Designing a minibinder against the repressor NemR

An arginine on a helix near the N-terminus of the target stands out in this binding site: two binder methionines and a phenylalanine lie against it, and a binder threonine hydrogen-bonds to it. The target is the HTH-type transcriptional repressor NemR from Alphaproteobacteria, and its partner is a helical minibinder of 81 residues.

Target sequence: MAPATTTETKAVLLREAEVLIRRRGYSGFSYADLSDTVGIRKASIHYHYPTKEMLVVAVLQTYRARYAKGLSSITNKHASALDRIEAYGRLYLTGVEQSLGCLCAALAAELETLPESLRSGTAEFFQEHISWLENIYTEGLATGEVRKTLKAKEAARMIVAALEGALLMERMVAGPQGFKLTLSALRKSLSPCV

Starting binder: METRFEQLRRVVHELADRAEDNDGLWFAVEMFVDMLDAVPGMTDDLVDLTARAVLRFMRKSMDPGTPLYKDIKAKLEEVLA

Co-folded model of the target and the binder:
């Protein structure tokens, strides 16, 4: 077998590290765990990512990029504000089915020990989503499609908070079905009629 | 002649294309698409690891009774053979 190249080794390390962080958090995984999962020596991991912070910064960058692509896809595939908000919630569904939380929620839970670069990137992830949802809700207000008693920024923050809370809670309670109930209730609460 | 990596990449792209109408499924599969598109190739060991990871994902997130599941599973098993 030819040895793996730098590029392909990094790609596999990023994928497996993301899964470990989403399951165990930042402090809950080690290069030994990653070595066991990928089947390469710890020294080889250190060669590609000399520090855990560097590895996790790269993981966060790929995660944020993937979500940005997902948000763009929703905008292209759905016309209504409520359909777009529901589709946003569905981006999280397969993670719930896999018993995986949000990467950024896992990092946020360790704020006290988190390196500054990861704090900043995590905050930017949430702000990107809040801004995107604010734009969606603003359009819904203009068309009369959403509840008018909420300002767009308030709605956007509530949506992110509710879905992140459901991701955390429903892993312990009802899993995917509980998450679907939360998403349905959220959509109903944002509709113009009670 | 198609390499095992190219076969894996083609099968994962097929899964993403056929999952397009399901936002959650498509989004989750796109993680694998992005990873495979970011590299020019993979060793056989990394192909095996990745194919098995896709199969594990499918078992937890897809209905095994659907044509999509059956088609993709069979093709991934060919990659692993």
């Amino acid at each position: 077998m030819a040895p793996a190249t730098t590029t392909e080794t990094k790609a596999v390390l990023l994928r497996e590290a993301e899964v470990l962080i989403r399951r165990r958090g930042y402090s809950g995984f080690s290069y030994a765990d990653l070595s066991d999962t990928v089947g390469i020596r710890k020294a080889s991991i250190h060669y590609h990512y000399p520090t855990k912070e560097m590895l996790v910064v790269a993981v966060l960058q790929t995660y944020r990029a993937r979500y940005a692509k997902g948000l763009s896809s929703i905008t292209n595939k759905h016309a209504s504000a409520l359909d777009r908000i529901e589709a946003y919630g569905r981006l999280y569904l397969t993670g719930v089915e896999q018993s995986l939380g949000c990467l950024c929620a896992a990092l946020a839970a360790e704020l006290e020990t988190l390196p500054e670069s990861l704090r900043s990137g995590t905050a930017e992830f949430f702000q990107e989503h809040i801004s995107w949802l604010e734009n969606i809700y603003t359009e819904g207000l203009a068309t009369g499609e959403v509840r008018k008693t909420l300002k767009a920024k308030e709605a956007a923050r509530m949506i992110v908070a509710a879905l992140e809370g459901a991701l955390l809670m429903e892993r312990m309670v009802a899993g995917p079905q509980g998450f679907k109930l939360t998403l349905s209730a959220l959509r109903k609460s944002l509709s113009p009629c009670v | 002649m198609e390499t095992r990596f190219e076969q894996l990449r083609r099968v994962v792209h097929e899964l993403a294309d056929r999952a397009e109408d399901n936002d959650g499924l498509w989004f989750a599969v796109e993680m694998f698409v992005d990873m495979l598109d970011a590299v020019p190739g993979m060793t056989d060991d990394l192909v095996d690891l990745t194919a098995r990871a896709v199969l594990r994902f499918m078992r937890k997130s897809m209905d095994p009774g659907t044509p999509l599941y059956k088609d993709i599973k069979a093709k991934l098993e060919e990659v692993l053979a």

All structures and outcomes here come from computational prediction, and none is measured. Swaps always name binder residues. Each design is made from, and compared with, the best one so far, called the reference.

Would F27L/R56Q be expected to bind less well than the starting binder? Yes, weaker binding is predicted. The binder's F27, on helix 2, rests against the target's R66, Y67, G70 and L91, and the smaller leucine no longer reaches G70. On helix 3, R56Q gives up a glancing contact with the target's Q98. Poorer filling at position 27 is a plausible cause, though the two swaps are not separated.

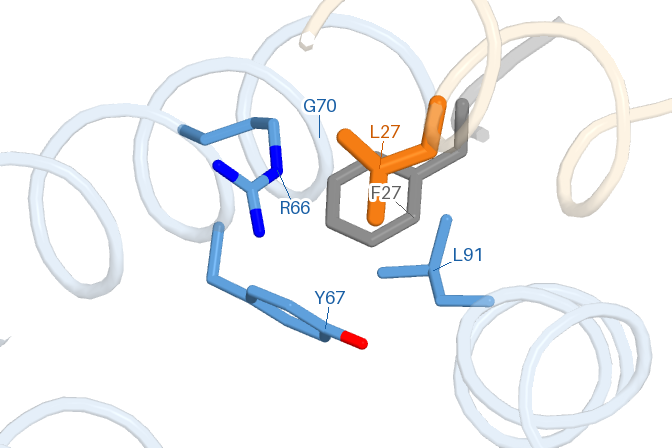
F27L, with the old side chain in gray, the new in orange, and the target's R66, Y67, G70 and L91 in blue. Throughout, dashed lines are the polar contacts of just the one model drawn; the description keeps to bonds found in a majority of the models.

Would E30Q change how the binder holds the target? Yes, it is predicted to bind more strongly. This helix 2 glutamate forms a salt bridge with the target's K69. Glutamine hydrogen-bonds to that lysine instead and lies against both it and R66, while the binder's M31 gains the target's E18. Added packing may outweigh the lost charge pair. This design becomes the reference.

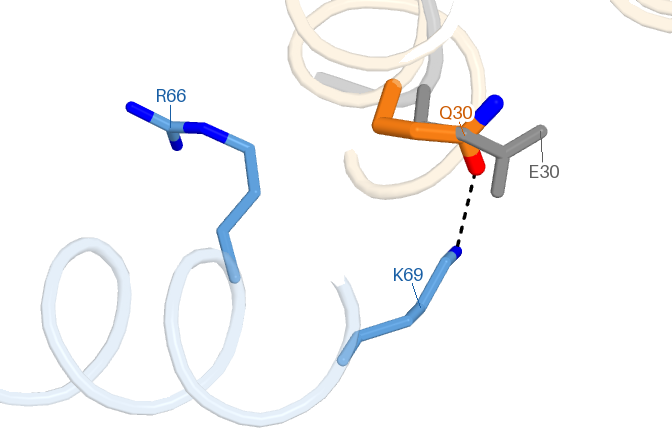
E30Q beside the target's R66 and K69.

Does F27K/D34Q help, hurt or make no difference? It is predicted to hurt badly. No reliable bound arrangement emerges, so the new contacts are unknown. Both swaps are on helix 2: one puts a positive charge where a ring lay beside the target's R66, and the other removes the acid paired with the target's K69. Either could be costly.

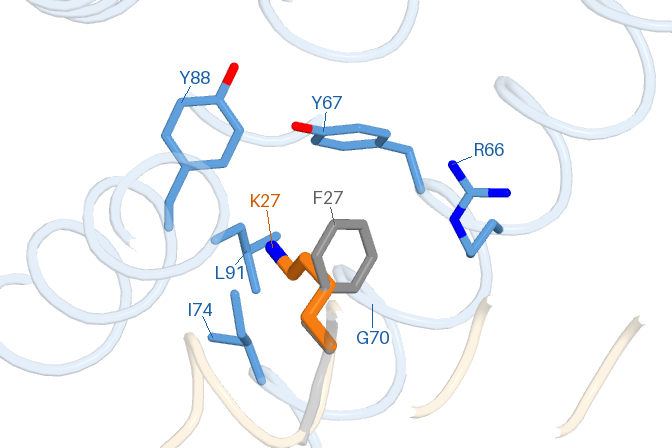
F27K laid onto the reference's pose, among the target's R66, Y67, G70 and L91.

Might G24Y/F57Q be expected to bind more poorly? Yes, much poorer binding is expected. The helix 2 glycine only grazes the target's R90 and T94, whereas tyrosine meets L93, T94 and E97 and hydrogen-bonds to E97. On helix 3, glutamine still hydrogen-bonds to the target's Q98 but lacks the phenylalanine's packing, and the binder's S61 loses its bond to Q98. The cost could come from that loosening or from bulk at position 24.

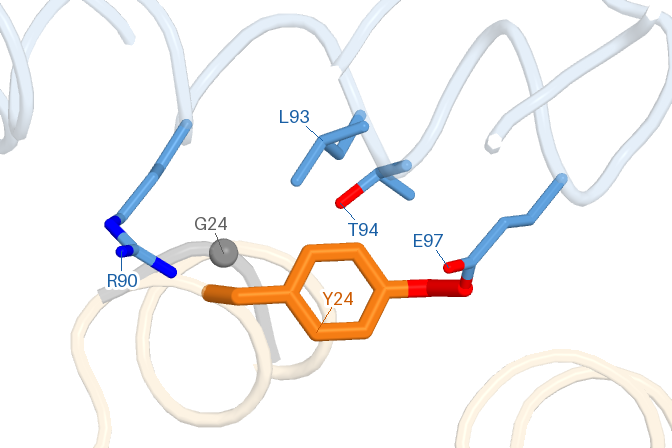
G24Y with the target's R90, L93, T94 and E97.

Would weaker binding be expected from L46F? No, better binding is predicted. Leucine at this helix 3 position touches the target's E8 and V12. Phenylalanine keeps both and extends to A4, T9, V38 and I40, suggesting that the ring fills a largely nonpolar patch that leucine only partly covers. L46F joins E30Q in the reference.

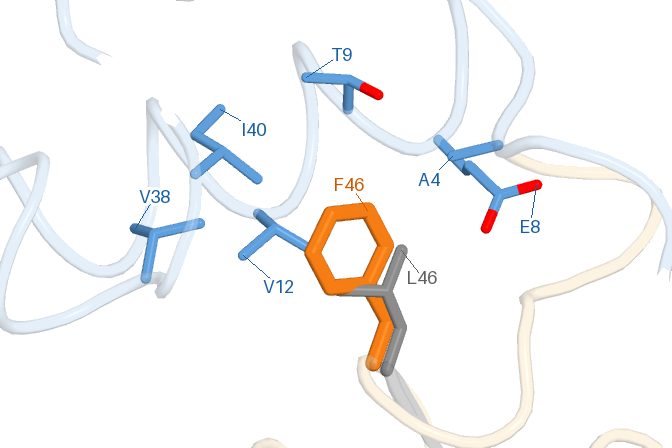
L46F among the target's A4, E8, T9, V12, V38 and I40.

Would L49M bind any differently from the reference? No, predicted binding is essentially the same. The helix 3 leucine skims the target around V12 and V38, and methionine settles against V38. Meanwhile the binder's F46 loses the target's T9 and I40, and the binder's W26 loses the target's K69. Gain and loss may cancel, and the swap is not kept.

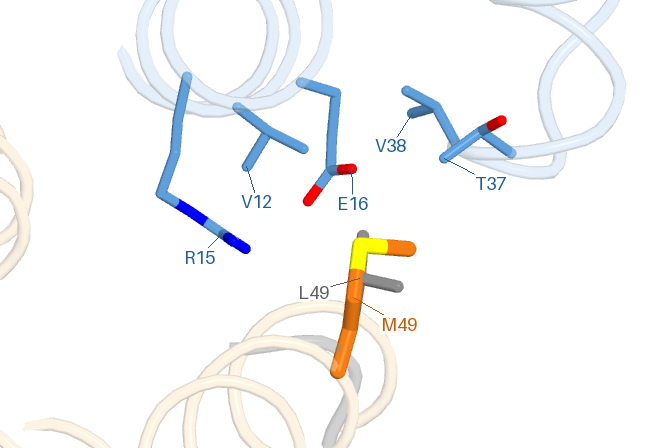
L49M near the target's V12, R15, E16, T37 and V38.

Is V39I/L49D helpful, harmful or neutral? It is predicted to be harmful. In the binder's loop, isoleucine meets the target's T7 and E8 just as valine does. Aspartate at position 49 only brushes the target's V38, and the binder's F46 slips from the target's T9 and I40. Since L49M tolerates that same slip, a charge beside a nonpolar patch is a reasonable suspect, though V39I may contribute.

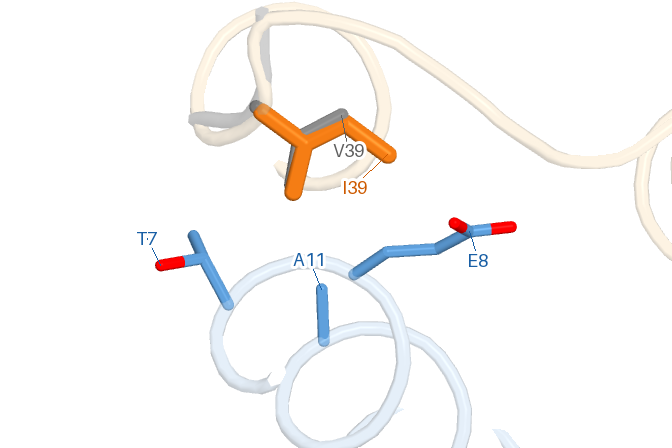
V39I beside the target's T7, E8 and A11.

Might F27M/F46I be expected to bind more poorly? Yes, poorer binding is predicted. Methionine at position 27 misses the target's G70, and isoleucine at position 46 retains only the target's E8 and V12. New backbone hydrogen bonds from the binder's G24 do not make up the difference. Both swaps replace a broad ring with a chain that covers less surface, so they may share the cost.

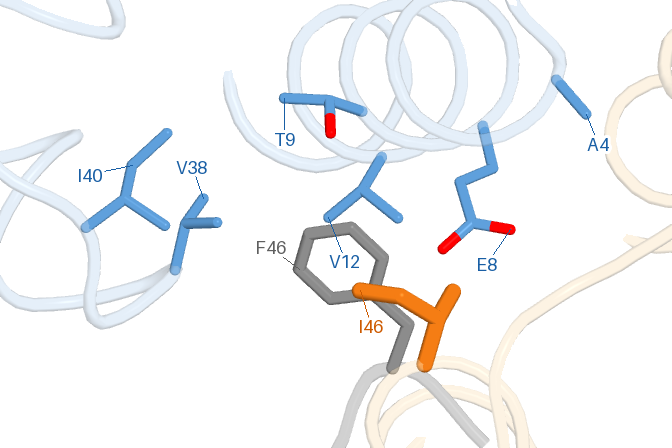
F46I with the target's A4, E8, T9, V12, V38 and I40.

Would E20K be expected to bind less well than the reference? Yes, far weaker binding is predicted. Either residue at this helix 1 position makes a backbone hydrogen bond to the target's K77, so the local contacts do not explain the drop. One possibility is electrostatic: the swap turns a negative charge positive near a surface carrying the target's K77 and R90.

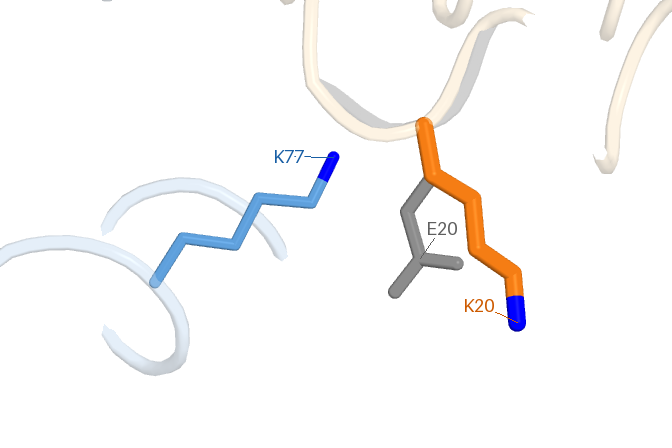
E20K next to the target's K77.

Would D34F alter binding? Yes, it is modelled as much weaker. Phenylalanine lies against the target's A65, R66 and K69, but the aspartate's salt bridge to K69 is gone, and the binder's Q30 stops packing against R66 and K69. This basic patch appears to value a complementary charge above extra nonpolar surface.

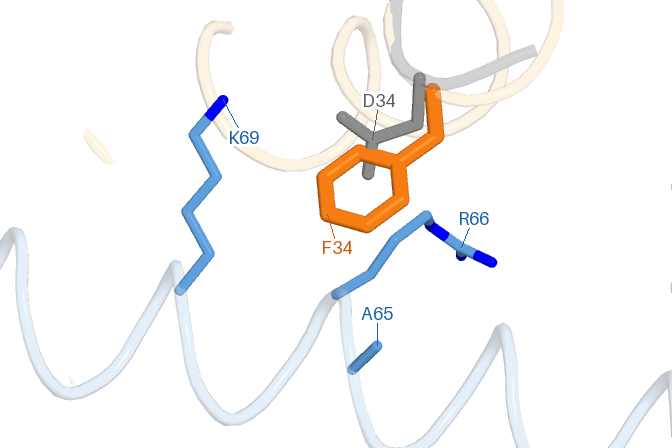
D34F beside the target's A65, R66 and K69.

Does W26Q help, hurt or leave things as they are? It hurts predicted binding. The helix 2 tryptophan lies across the target's K69 and S73, while glutamine finds no lasting contact. The binder's Q30 also loses its hold on the target's R66 and K69, so the large ring may both cover the target and steady its neighbor.

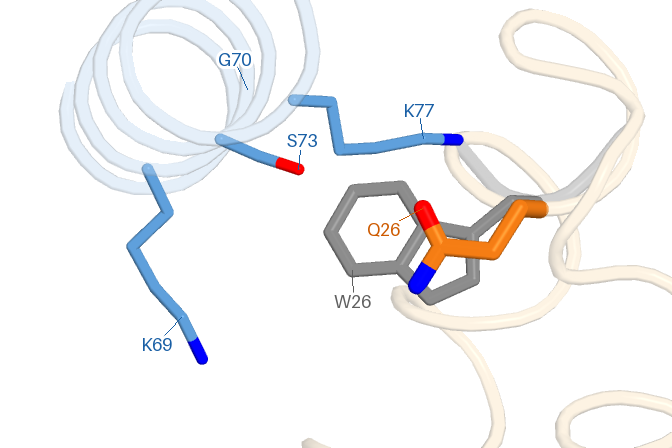
W26Q with the target's K69, G70, S73 and K77.

Might W26L/F27K be expected to bind more poorly? Yes, far poorer binding is expected. The binder cannot be placed on the target with confidence, leaving no new contacts to read. Both adjacent rings on helix 2 are gone. Both designs containing F27K end this way, which suggests that lysine suits this spot poorly, although it is never tested alone.

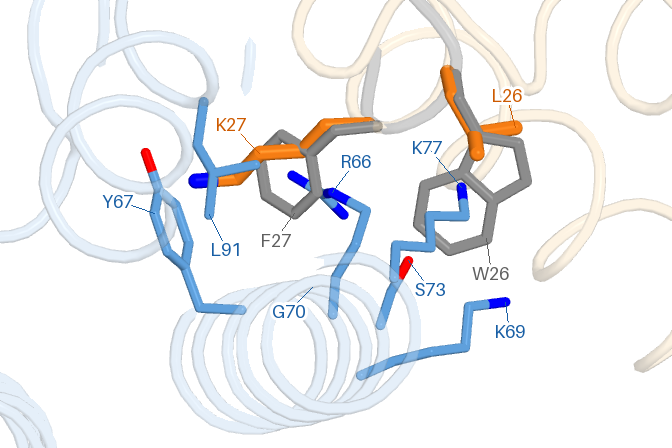
W26L/F27K laid onto the reference's pose, near the target's R66, Y67, K69, G70, S73 and L91.

Would weaker binding be expected from F46M? Yes, it is predicted to be weaker. Methionine touches only the target's E8 and V12, as leucine and isoleucine do here. Being hydrophobic is apparently not enough, since of these side chains only the ring reaches across to the target's V38 and I40.

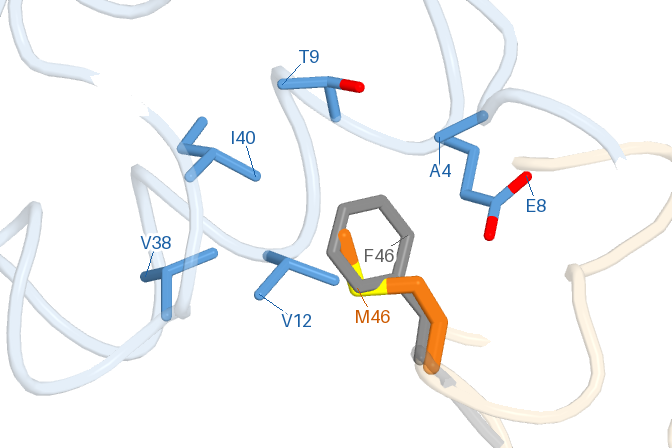
F46M among the target's A4, E8, T9, V12, V38 and I40.

Would A38S/D45H bind any differently from the reference? Yes, it is predicted to bind more strongly. Serine on helix 2 stays at the fringe, brushing the target's A11 as well as T7. On helix 3, histidine replaces an aspartate with no stable contact and hydrogen-bonds to the backbone of the target's V38. That bond is a possible explanation, but neither swap is isolated. Both enter the reference.

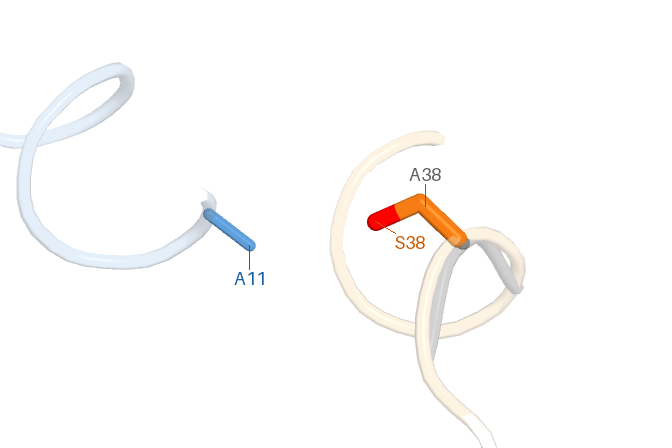
A38S near the target's A11.

Is G41R helpful, harmful or neutral? It is predicted to be neutral. The loop glycine scarcely meets the target's E8, and arginine reaches out to hydrogen-bond with the backbone of the target's P3. A bond between a flexible side chain and a probably mobile chain end may be worth little. The swap is not kept.

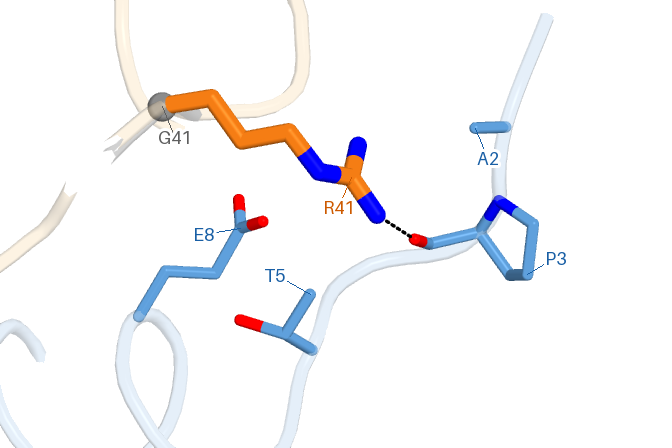
G41R with the target's A2, P3, T5 and E8.

The best design overall carries E30Q/A38S/D45H/L46F. It has a confidently modelled interface and is predicted to bind far better than the start.

Final binder: METRFEQLRRVVHELADRAEDNDGLWFAVQMFVDMLDSVPGMTDHFVDLTARAVLRFMRKSMDPGTPLYKDIKAKLEEVLA

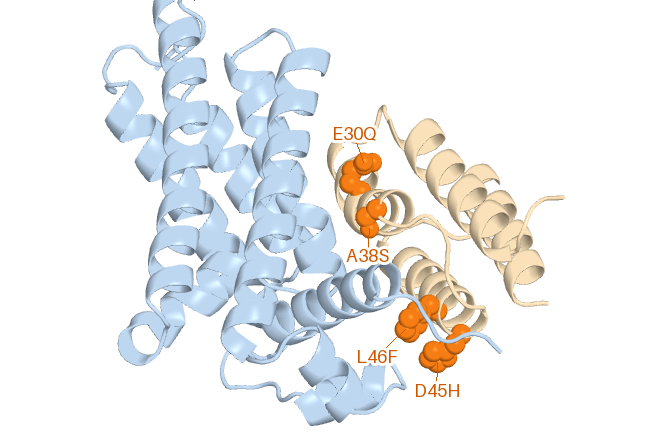
The final complex, with the target in pale blue, the binder in pale orange and the side chains changed from the start as orange spheres.

The predictions favor aromatic rings at binder positions 26, 27 and 46: tryptophan by the target's S73, phenylalanine among its R66, Y67, G70 and L91, and phenylalanine spanning its V12, V38 and I40. The evidence is clearest at 46, and at 27 it rests on paired swaps. Facing the target's basic R66, K69 and K77, they favor glutamine at binder position 30 and acids at 20 and 34, with serine at 38 and histidine at 45 favored as a pair. The binder's M31, F32, M35 and T50 surround the target's R15, the arginine of the opening, but are never varied.

The predictions disfavor trading those rings for nonaromatic side chains, placing lysine at binder position 20 or 27, and exchanging the salt bridge at 34 for bulk. They also disfavor the pairs G24Y/F57Q and V39I/L49D. An extra contact at the rim, as at binder position 41 or 49, does not necessarily improve predicted binding.